Changing a minibinder against a KTSC domain-containing protein

The target was a KTSC domain-containing protein from Pseudomonadota.

Target sequence: MEMKRLNATGLRSAGYDERSRKLVVETTAGTFEYSNVSPEVYRRLMASPSPASYYRESIEEEEYARRRVSDPSRPKADPNSLFD

Starting binder sequence: QSVREQFRSFFRRNGMDELLNFDFSGWSPNRPSPMSIIELAAAVAKDLGYSEYEEDVLAEGLVNEAEKAKSLDEKVRRVMSLMARAVRKKRRSQ

Backbone model:
């Protein structure tokens, strides 16, 4: 799956696989996979003048099955590093 | 009473005095979605001078903490409590 950059606060990239109909979104809070997403939703996300608003309203708030996926390039968080 | 004062009252009531100088008026606590929490984390990280890594840790921690909650009130309390801890730790190291 090819990941393309998003220029929006908190959103880094998104990719879509038309065969599996899975949308993957990389955020500052982790990477999430959405199932049974149409290719039109992906196109609209990538073309949106406000990707953060589109993601929230048209992907996150919909009834798509969502799961967090591993990102081996993401450093493992040390909870004691930031939280008292 | 303004939204800002409602947040300040909430922070005082819950022992989150570290958050009193932040303005959360633009954040909607009645619909705290992961994306809204991510945006909140970005604003706080900018104010604290966090690196990209530190913002990621904050955002991930807040979203994960919110996912543990079983009610809207608990979700708001969990998110704000963890954020207050992050602010406290940052200020203690300064």
């Amino acid at each position: 799956m090819e990941m393309k950059r998003l220029n929006a606060t908190g959103l880094r990239s998104a990719g879509y696989d038309e065969r599996s109909r899975k949308l993957v979104v990389e955020t500052t809070a982790g990477t999430f996979e959405y199932s049974n997403v149409s290719p039109e939703v992906y196109r609209r996300l990538m073309a949106s003048p406000s990707p953060a608003s589109y993601y929230r309203e048209s992907i996150e708030e919909e009834e798509y099955a969502r799961r967090r996926v591993s990102d081996p390039s993401r450093p493992k968080a040390d909870p004691n590093s930031l939280f008292d | 009473q303004s939204v800002r004062e409602q947040f300040r009252s909430f922070f005082r009531r819950n022992g989150m005095d570290e958050l009193l100088n932040f303005d959360f008026s633009g954040w909607s606590p009645n619909r705290p979605s992961p994306m809204s929490i991510i945006e909140l984390a970005a604003a706080v990280a900018k104010d604290l001078g966090y690196s990209e890594y530190e913002e990621d840790v904050l955002a991930e921690g807040l979203v994960n903490e919110a996912e543990k909650a079983k009610s809207l009130d608990e979700k708001v309390r969990r998110v704000m409590s963890l954020m207050a801890r992050a602010v406290r730790k940052k200020r203690r190291s300064q």

All structures and binding effects described here were computed, not measured.

Round 1. The starting binder received D17H, in a loop, and D47Y, in helix 2, and predicted affinity rose. Neither position held a steady contact with the target before or after, so direct contacts did not explain the gain. Elsewhere, binder S36 gained a hydrogen bond to target R56, while binder R31 lost its salt bridge to target E61. This design became the reference, the best so far and the basis for further changes.

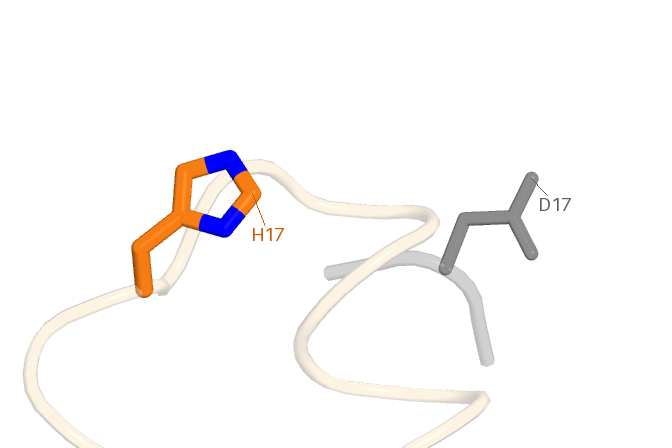
Binder change D17H, with the old binder laid onto the new pose, the old side chain gray and the new one orange; target residues, blue in close-ups, are too distant to appear. Dashes in these pictures mark polar contacts in a single prediction; the text follows the consensus of the predictions, so the two can differ.

Round 2. With E39W in helix 2 and L58E in helix 3, the binder came out far behind the reference in the prediction. Binder E39 had formed a salt bridge with target R56, and binder L58 had rested against target F83. The variant could not be placed reliably on the target. Removing a charge partner and setting a carboxylate beside an aromatic ring were both plausible causes.

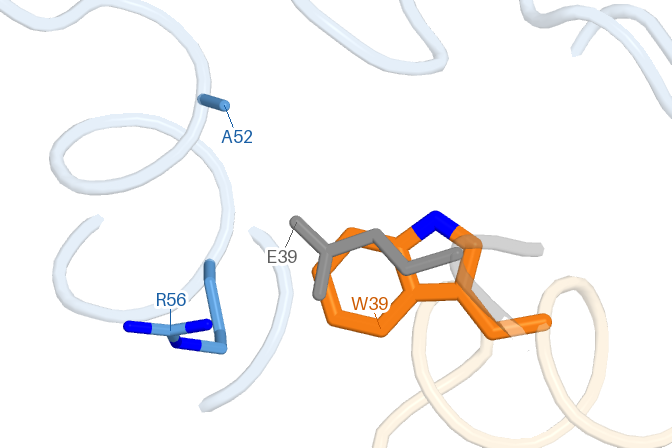
Binder change E39W, with target A52 and R56.

Round 3. Combining S33N, in a loop, with K89L, in helix 4, made predicted affinity fall sharply. Binder S33 had hydrogen-bonded to target E60, while binder K89 had lain along L82, F83 and D84 at the target's C-terminus. No dependable model of the new complex emerged. Leucine may have lacked the reach and positive charge that suited lysine to this acidic chain end, though S33N could also have contributed.

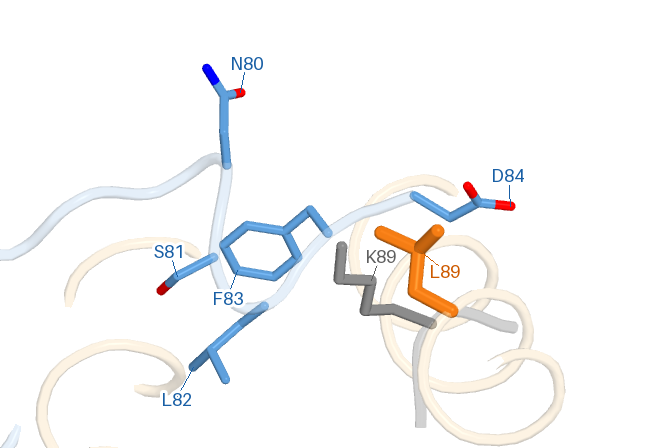
Binder change K89L, laid onto the earlier design's pose, with target N80 through D84.

Round 4. Helix 3 took D56L and N64W, and predicted affinity decreased greatly. Binder D56 had formed salt bridges with target R12 and R74. Leucine kept the backbone hydrogen bond to target R74 and touched target T28, R74 and P75, but could not pair with either charge. Binder N64 had hydrogen-bonded to target R68, which tryptophan only grazed. Nonpolar contact seemed a poor substitute for polar partners among these arginines.

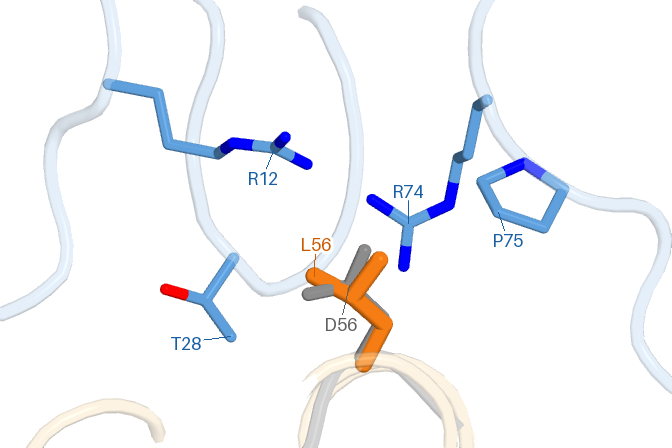
Binder change D56L, with target R12, T28, R74 and P75.

Round 5. The changes L58R, E60L and N64W, all in helix 3, brought a large fall in predicted affinity. Binder E60 had touched target A29 and formed salt bridges with target R68 and R74, while binder L58 and N64 had met target F83 and R68, respectively. The new arrangement was uncertain. Charge had been added at a hydrophobic site and removed from a charged one, and either mismatch could have been costly.

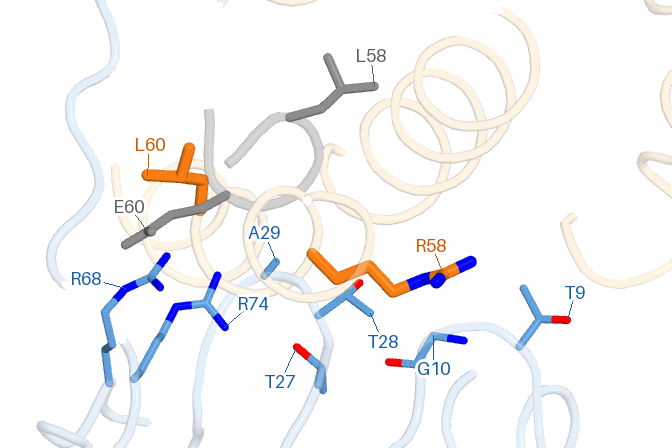
Binder changes E60L and L58R, laid onto the earlier design's pose, with target residues including A29, R68 and R74.

Round 6. Pairing S36E in helix 2 with K89L left the design far behind in the prediction. Binder S36 had hydrogen-bonded to target R56, a partner that glutamate might in principle have suited, but the model gave no trustworthy placement. The change shared with round 3 cast suspicion on losing binder K89 from the target's tail, without isolating that effect.

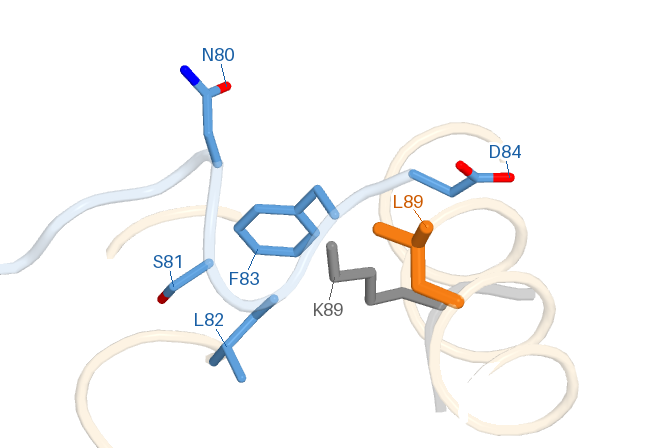
Binder change K89L, laid onto the earlier design's pose, beside target N80, S81, L82, F83 and D84.

Round 7. After I38L in helix 2 and E52F in helix 3, predicted affinity fell steeply. Binder I38 had nestled against target G10, T27 and A29, whereas binder E52 had only brushed target R12. The variant's contacts could not be established. This surface of small residues may have preferred the shape of isoleucine, which branches closer to the backbone than leucine, although losing an acid near an arginine could also have mattered.

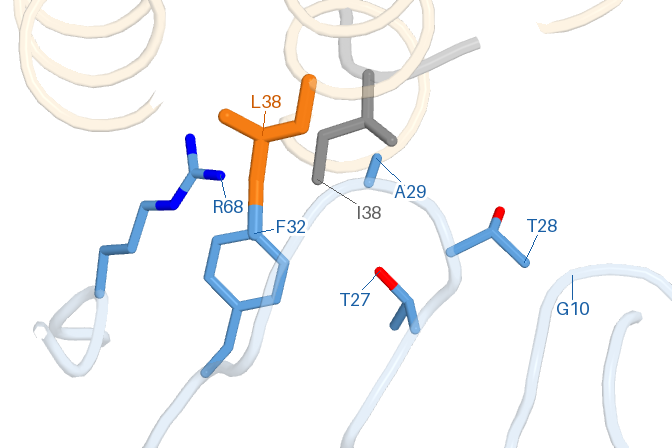
Binder change I38L, with target residues including G10, T27 and A29.

Round 8. This round combined M35I in helix 2 with E54I and D56Y in helix 3, and predicted affinity decreased sharply. Binder M35 had reached among target L11, A52, Y55 and R56, and binder E54 had touched target L82. No clear binding mode was found. The shorter, stiffer isoleucine may have failed to fill methionine's site, and tyrosine could not supply the charge with which binder D56 had engaged target R12 and R74.

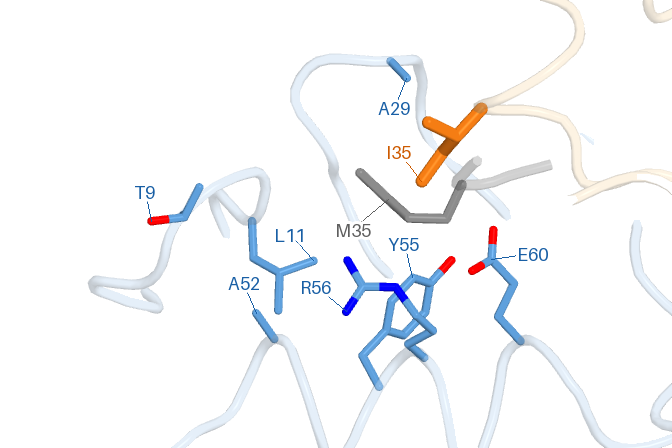
Binder change M35I, with target residues including L11, A52, Y55 and R56.

Round 9. Two arginines were replaced, R31Y in a loop and R85Y in helix 4, and the variant came out far behind in the prediction. Binder position 31 had little contact either way. Binder R85 had lain against target F83 and D84 and hydrogen-bonded to the latter's backbone, whereas tyrosine touched target N80 instead. Binder Y50 also lost contact with target L82, and binder L82 with target F83, suggesting a wider disturbance around the target's tail.

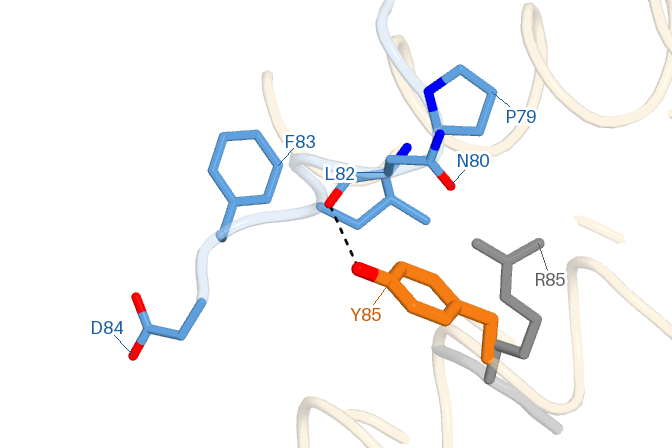
Binder change R85Y, with target P79, N80, L82, F83 and D84.

Round 10. When helix 2 received I38F and A42Y, predicted affinity fell by a wide margin. Binder I38 had fitted against target G10, T27 and A29, and binder A42 had just reached target T9. The complex could no longer be modelled with confidence. One or both aromatic rings may have been too bulky for a place where the helix ran close to the target.

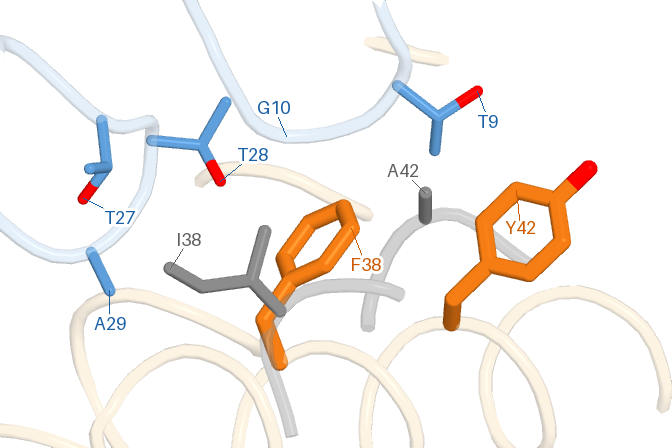
Binder changes I38F and A42Y, with target T9, G10, T27, T28 and A29.

Round 11. The set S33A, I38L and E67F produced a large decrease in predicted affinity. Alanine lacked the hydroxyl of binder S33, which had hydrogen-bonded to target E60, and phenylalanine could not reproduce the salt bridge from binder E67, in helix 3, to target R66. With I38L again reshaping the contact near target G10, and no reliable structure to inspect, the loss could not be assigned to one change.

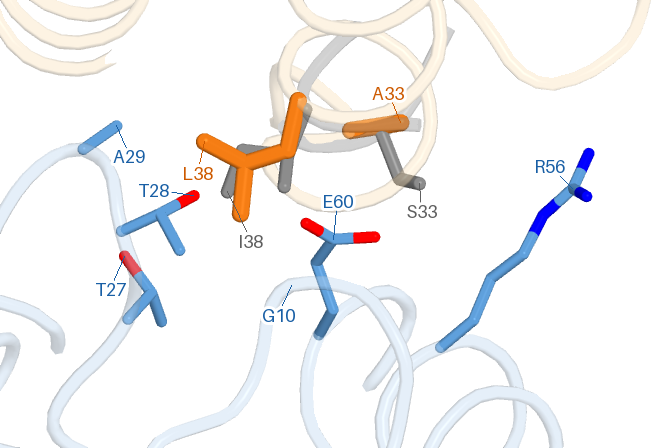
Binder changes I38L and S33A, with target G10, T27, T28, A29, R56 and E60.

Round 12. With P34A in helix 2 and G61Y and N64R in helix 3, the binder came out ahead in the prediction. Binder P34 had simply touched target E60, whereas alanine, which has the amide hydrogen that proline lacks, made a backbone hydrogen bond to it. Binder G61 had made no steady contact, but tyrosine reached target A77, P79 and F83, plausibly covering more hydrophobic surface. Binder R64 looked less favorable, replacing a hydrogen bond to target R68 with a contact between like charges. That target arginine also switched its salt bridge from binder E60 to binder E67. All three changes entered the reference, their separate effects unknown.

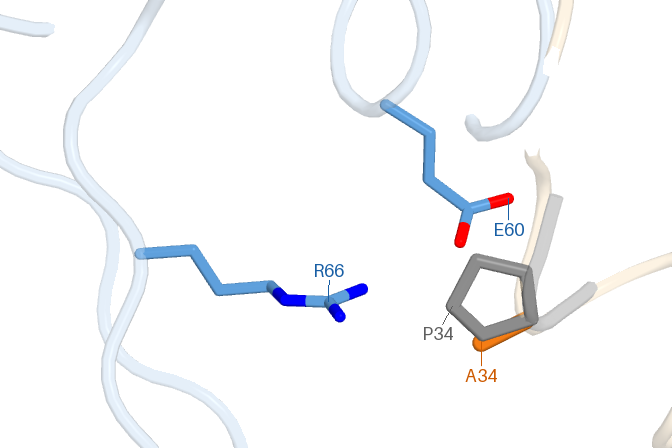
Binder change P34A, with target E60 and R66.

Round 13. The new reference received S33Y, V57S and R88I, and predicted affinity decreased. Binder Y33 lay against target E60 and E61 but lacked serine's hydrogen bond. In helix 3, binder V57 had touched target A77 and L82, and the smaller, polar serine retained only the latter. In helix 4, binder I88 gave up arginine's salt bridge to target D84 and found no steady partner. Any of these losses could have contributed.

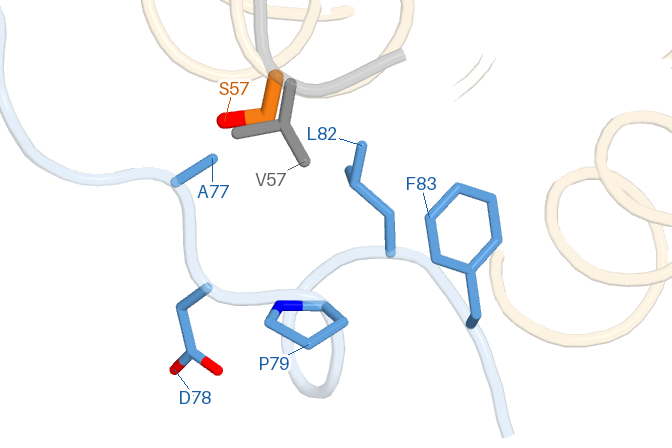
Binder change V57S, with target A77, D78, P79, L82 and F83.

Round 14. Together, S36K, I38L and R88K put the design far behind in the prediction. Its position on the target was unresolved. Lysine at binder position 36 may have been repelled by target R56, which serine had only skimmed, while R88K at least preserved the charge that had paired with target D84. I38L had again accompanied a large loss, though never as the sole change.

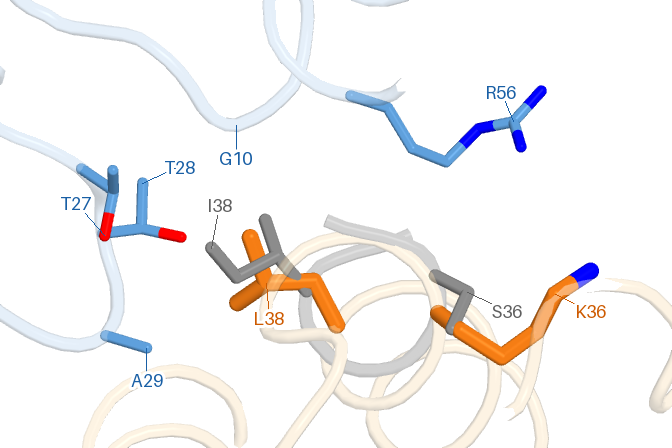
Binder changes I38L and S36K, with target G10, T27, T28, A29 and R56.

Round 15. Following M35R and K89L, predicted affinity fell heavily. No convincing complex was obtained. Arginine would have brought a positive charge into the largely hydrophobic site of binder M35, next to target R56. Leucine again replaced binder K89, which in this reference both lined the target's tail and hydrogen-bonded to the backbone of target N80. Either change might have been enough.

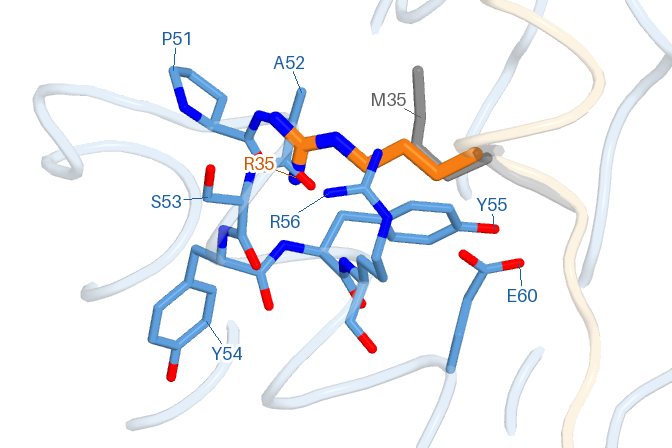
Binder change M35R, laid onto the earlier design's pose, with target residues including A52, Y55, R56 and E60.

Round 16. A variant carrying S36L, E39N and L58R showed a steep decrease in predicted affinity. Its contacts were too uncertain to interpret, but the old ones offered clues. Binder S36 had made little contact, whereas binder E39 had paired with target R56 and binder L58 had leaned on target F83. As in round 2, removing the acid and charging the hydrophobic position were the likelier causes.

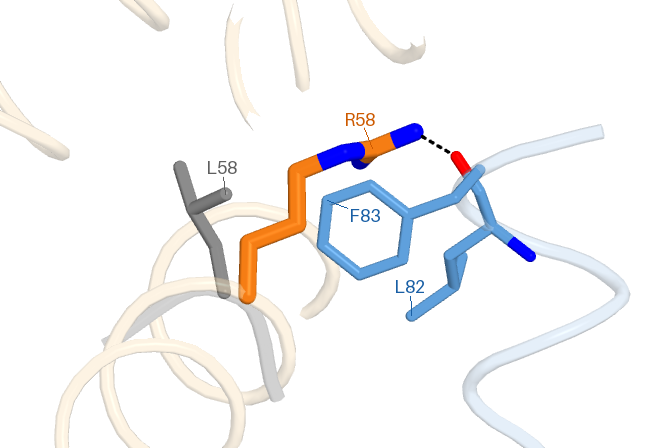
Binder change L58R, with target L82 and F83.

Round 17. The binder took Y50L, in a loop, and K75L, in helix 4, and predicted affinity increased. Binder L50 touched target L82, as tyrosine had, and binder position 75 had no steady target contact in either form. Target L82 gained contacts with binder A86 and K90 while losing one with binder E54, and binder Y61 gained a hydrogen bond to the backbone of target A77. The smaller side chain at binder position 50 may have let the tail settle differently, though an indirect effect of K75L remained possible. Both changes joined the reference.

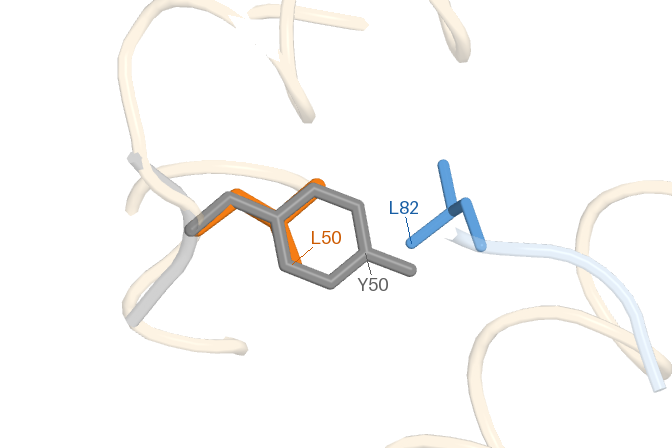
Binder change Y50L, with target L82.

Round 18. With L50G and E60Q, predicted affinity fell far below that of the reference. Glycine left binder position 50 without its contact to target L82. Binder Q60 still touched target A29 but, being neutral, lost the salt bridge to target R74. Binder I38 also drew away from target G10 and T27, and binder Y53 lost its hydrogen bond to the backbone of target K76. The missing side chain, the missing charge or both probably accounted for the fall.

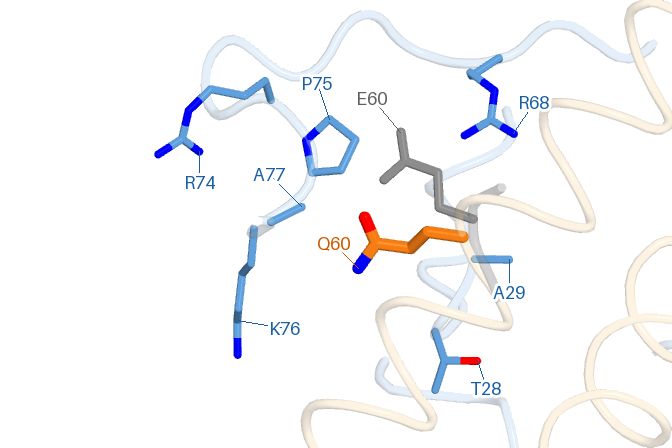
Binder change E60Q, with target residues including A29, R68 and R74.

The best design overall was the reference from round 17, carrying D17H, P34A, D47Y, Y50L, G61Y, N64R and K75L. It came out far ahead of the starting binder in the prediction, and its interface was modelled with confidence.

Final binder sequence: QSVREQFRSFFRRNGMHELLNFDFSGWSPNRPSAMSIIELAAAVAKYLGLSEYEEDVLAEYLVREAEKAKSLDELVRRVMSLMARAVRKKRRSQ

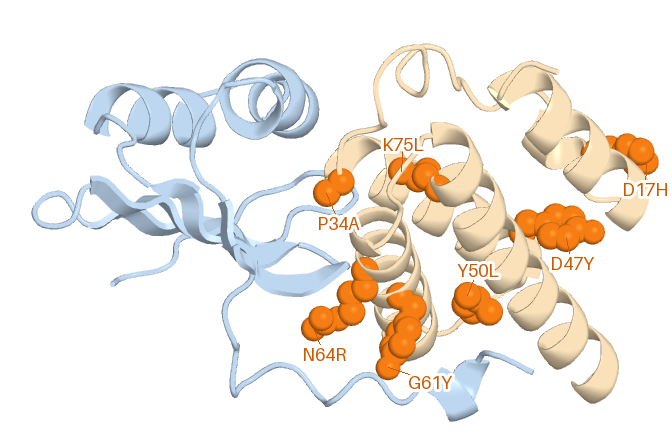
The whole final complex, with the target pale blue, the binder pale orange and the side chains that differ from the start as orange spheres.

The predictions favored a binder that surrounded the target's tail, especially target L82 and F83, with hydrophobic side chains: binder L50, V57, L58, L82 and A86, joined by the aromatic Y61. Long, basic side chains at binder R85, K89 and R92 met the tail's backbone and target D84. On the body of the target, the favored designs kept a flexible methionine at binder position 35 and isoleucine at 38, with the small binder residues S33 and A34 hydrogen-bonding to target E60. They also matched the target's arginines with acids: binder E39 with target R56, binder D56 with target R12 and R74, binder E60 with target R74, and binder E67 with target R66 and R68.

The predictions disfavored designs that removed those acids, put charge at binder position 35 or 58, reshaped or crowded binder I38, or replaced binder R85 or K89 with uncharged residues. Because every round combined changes, each preference at a single position remained an inference.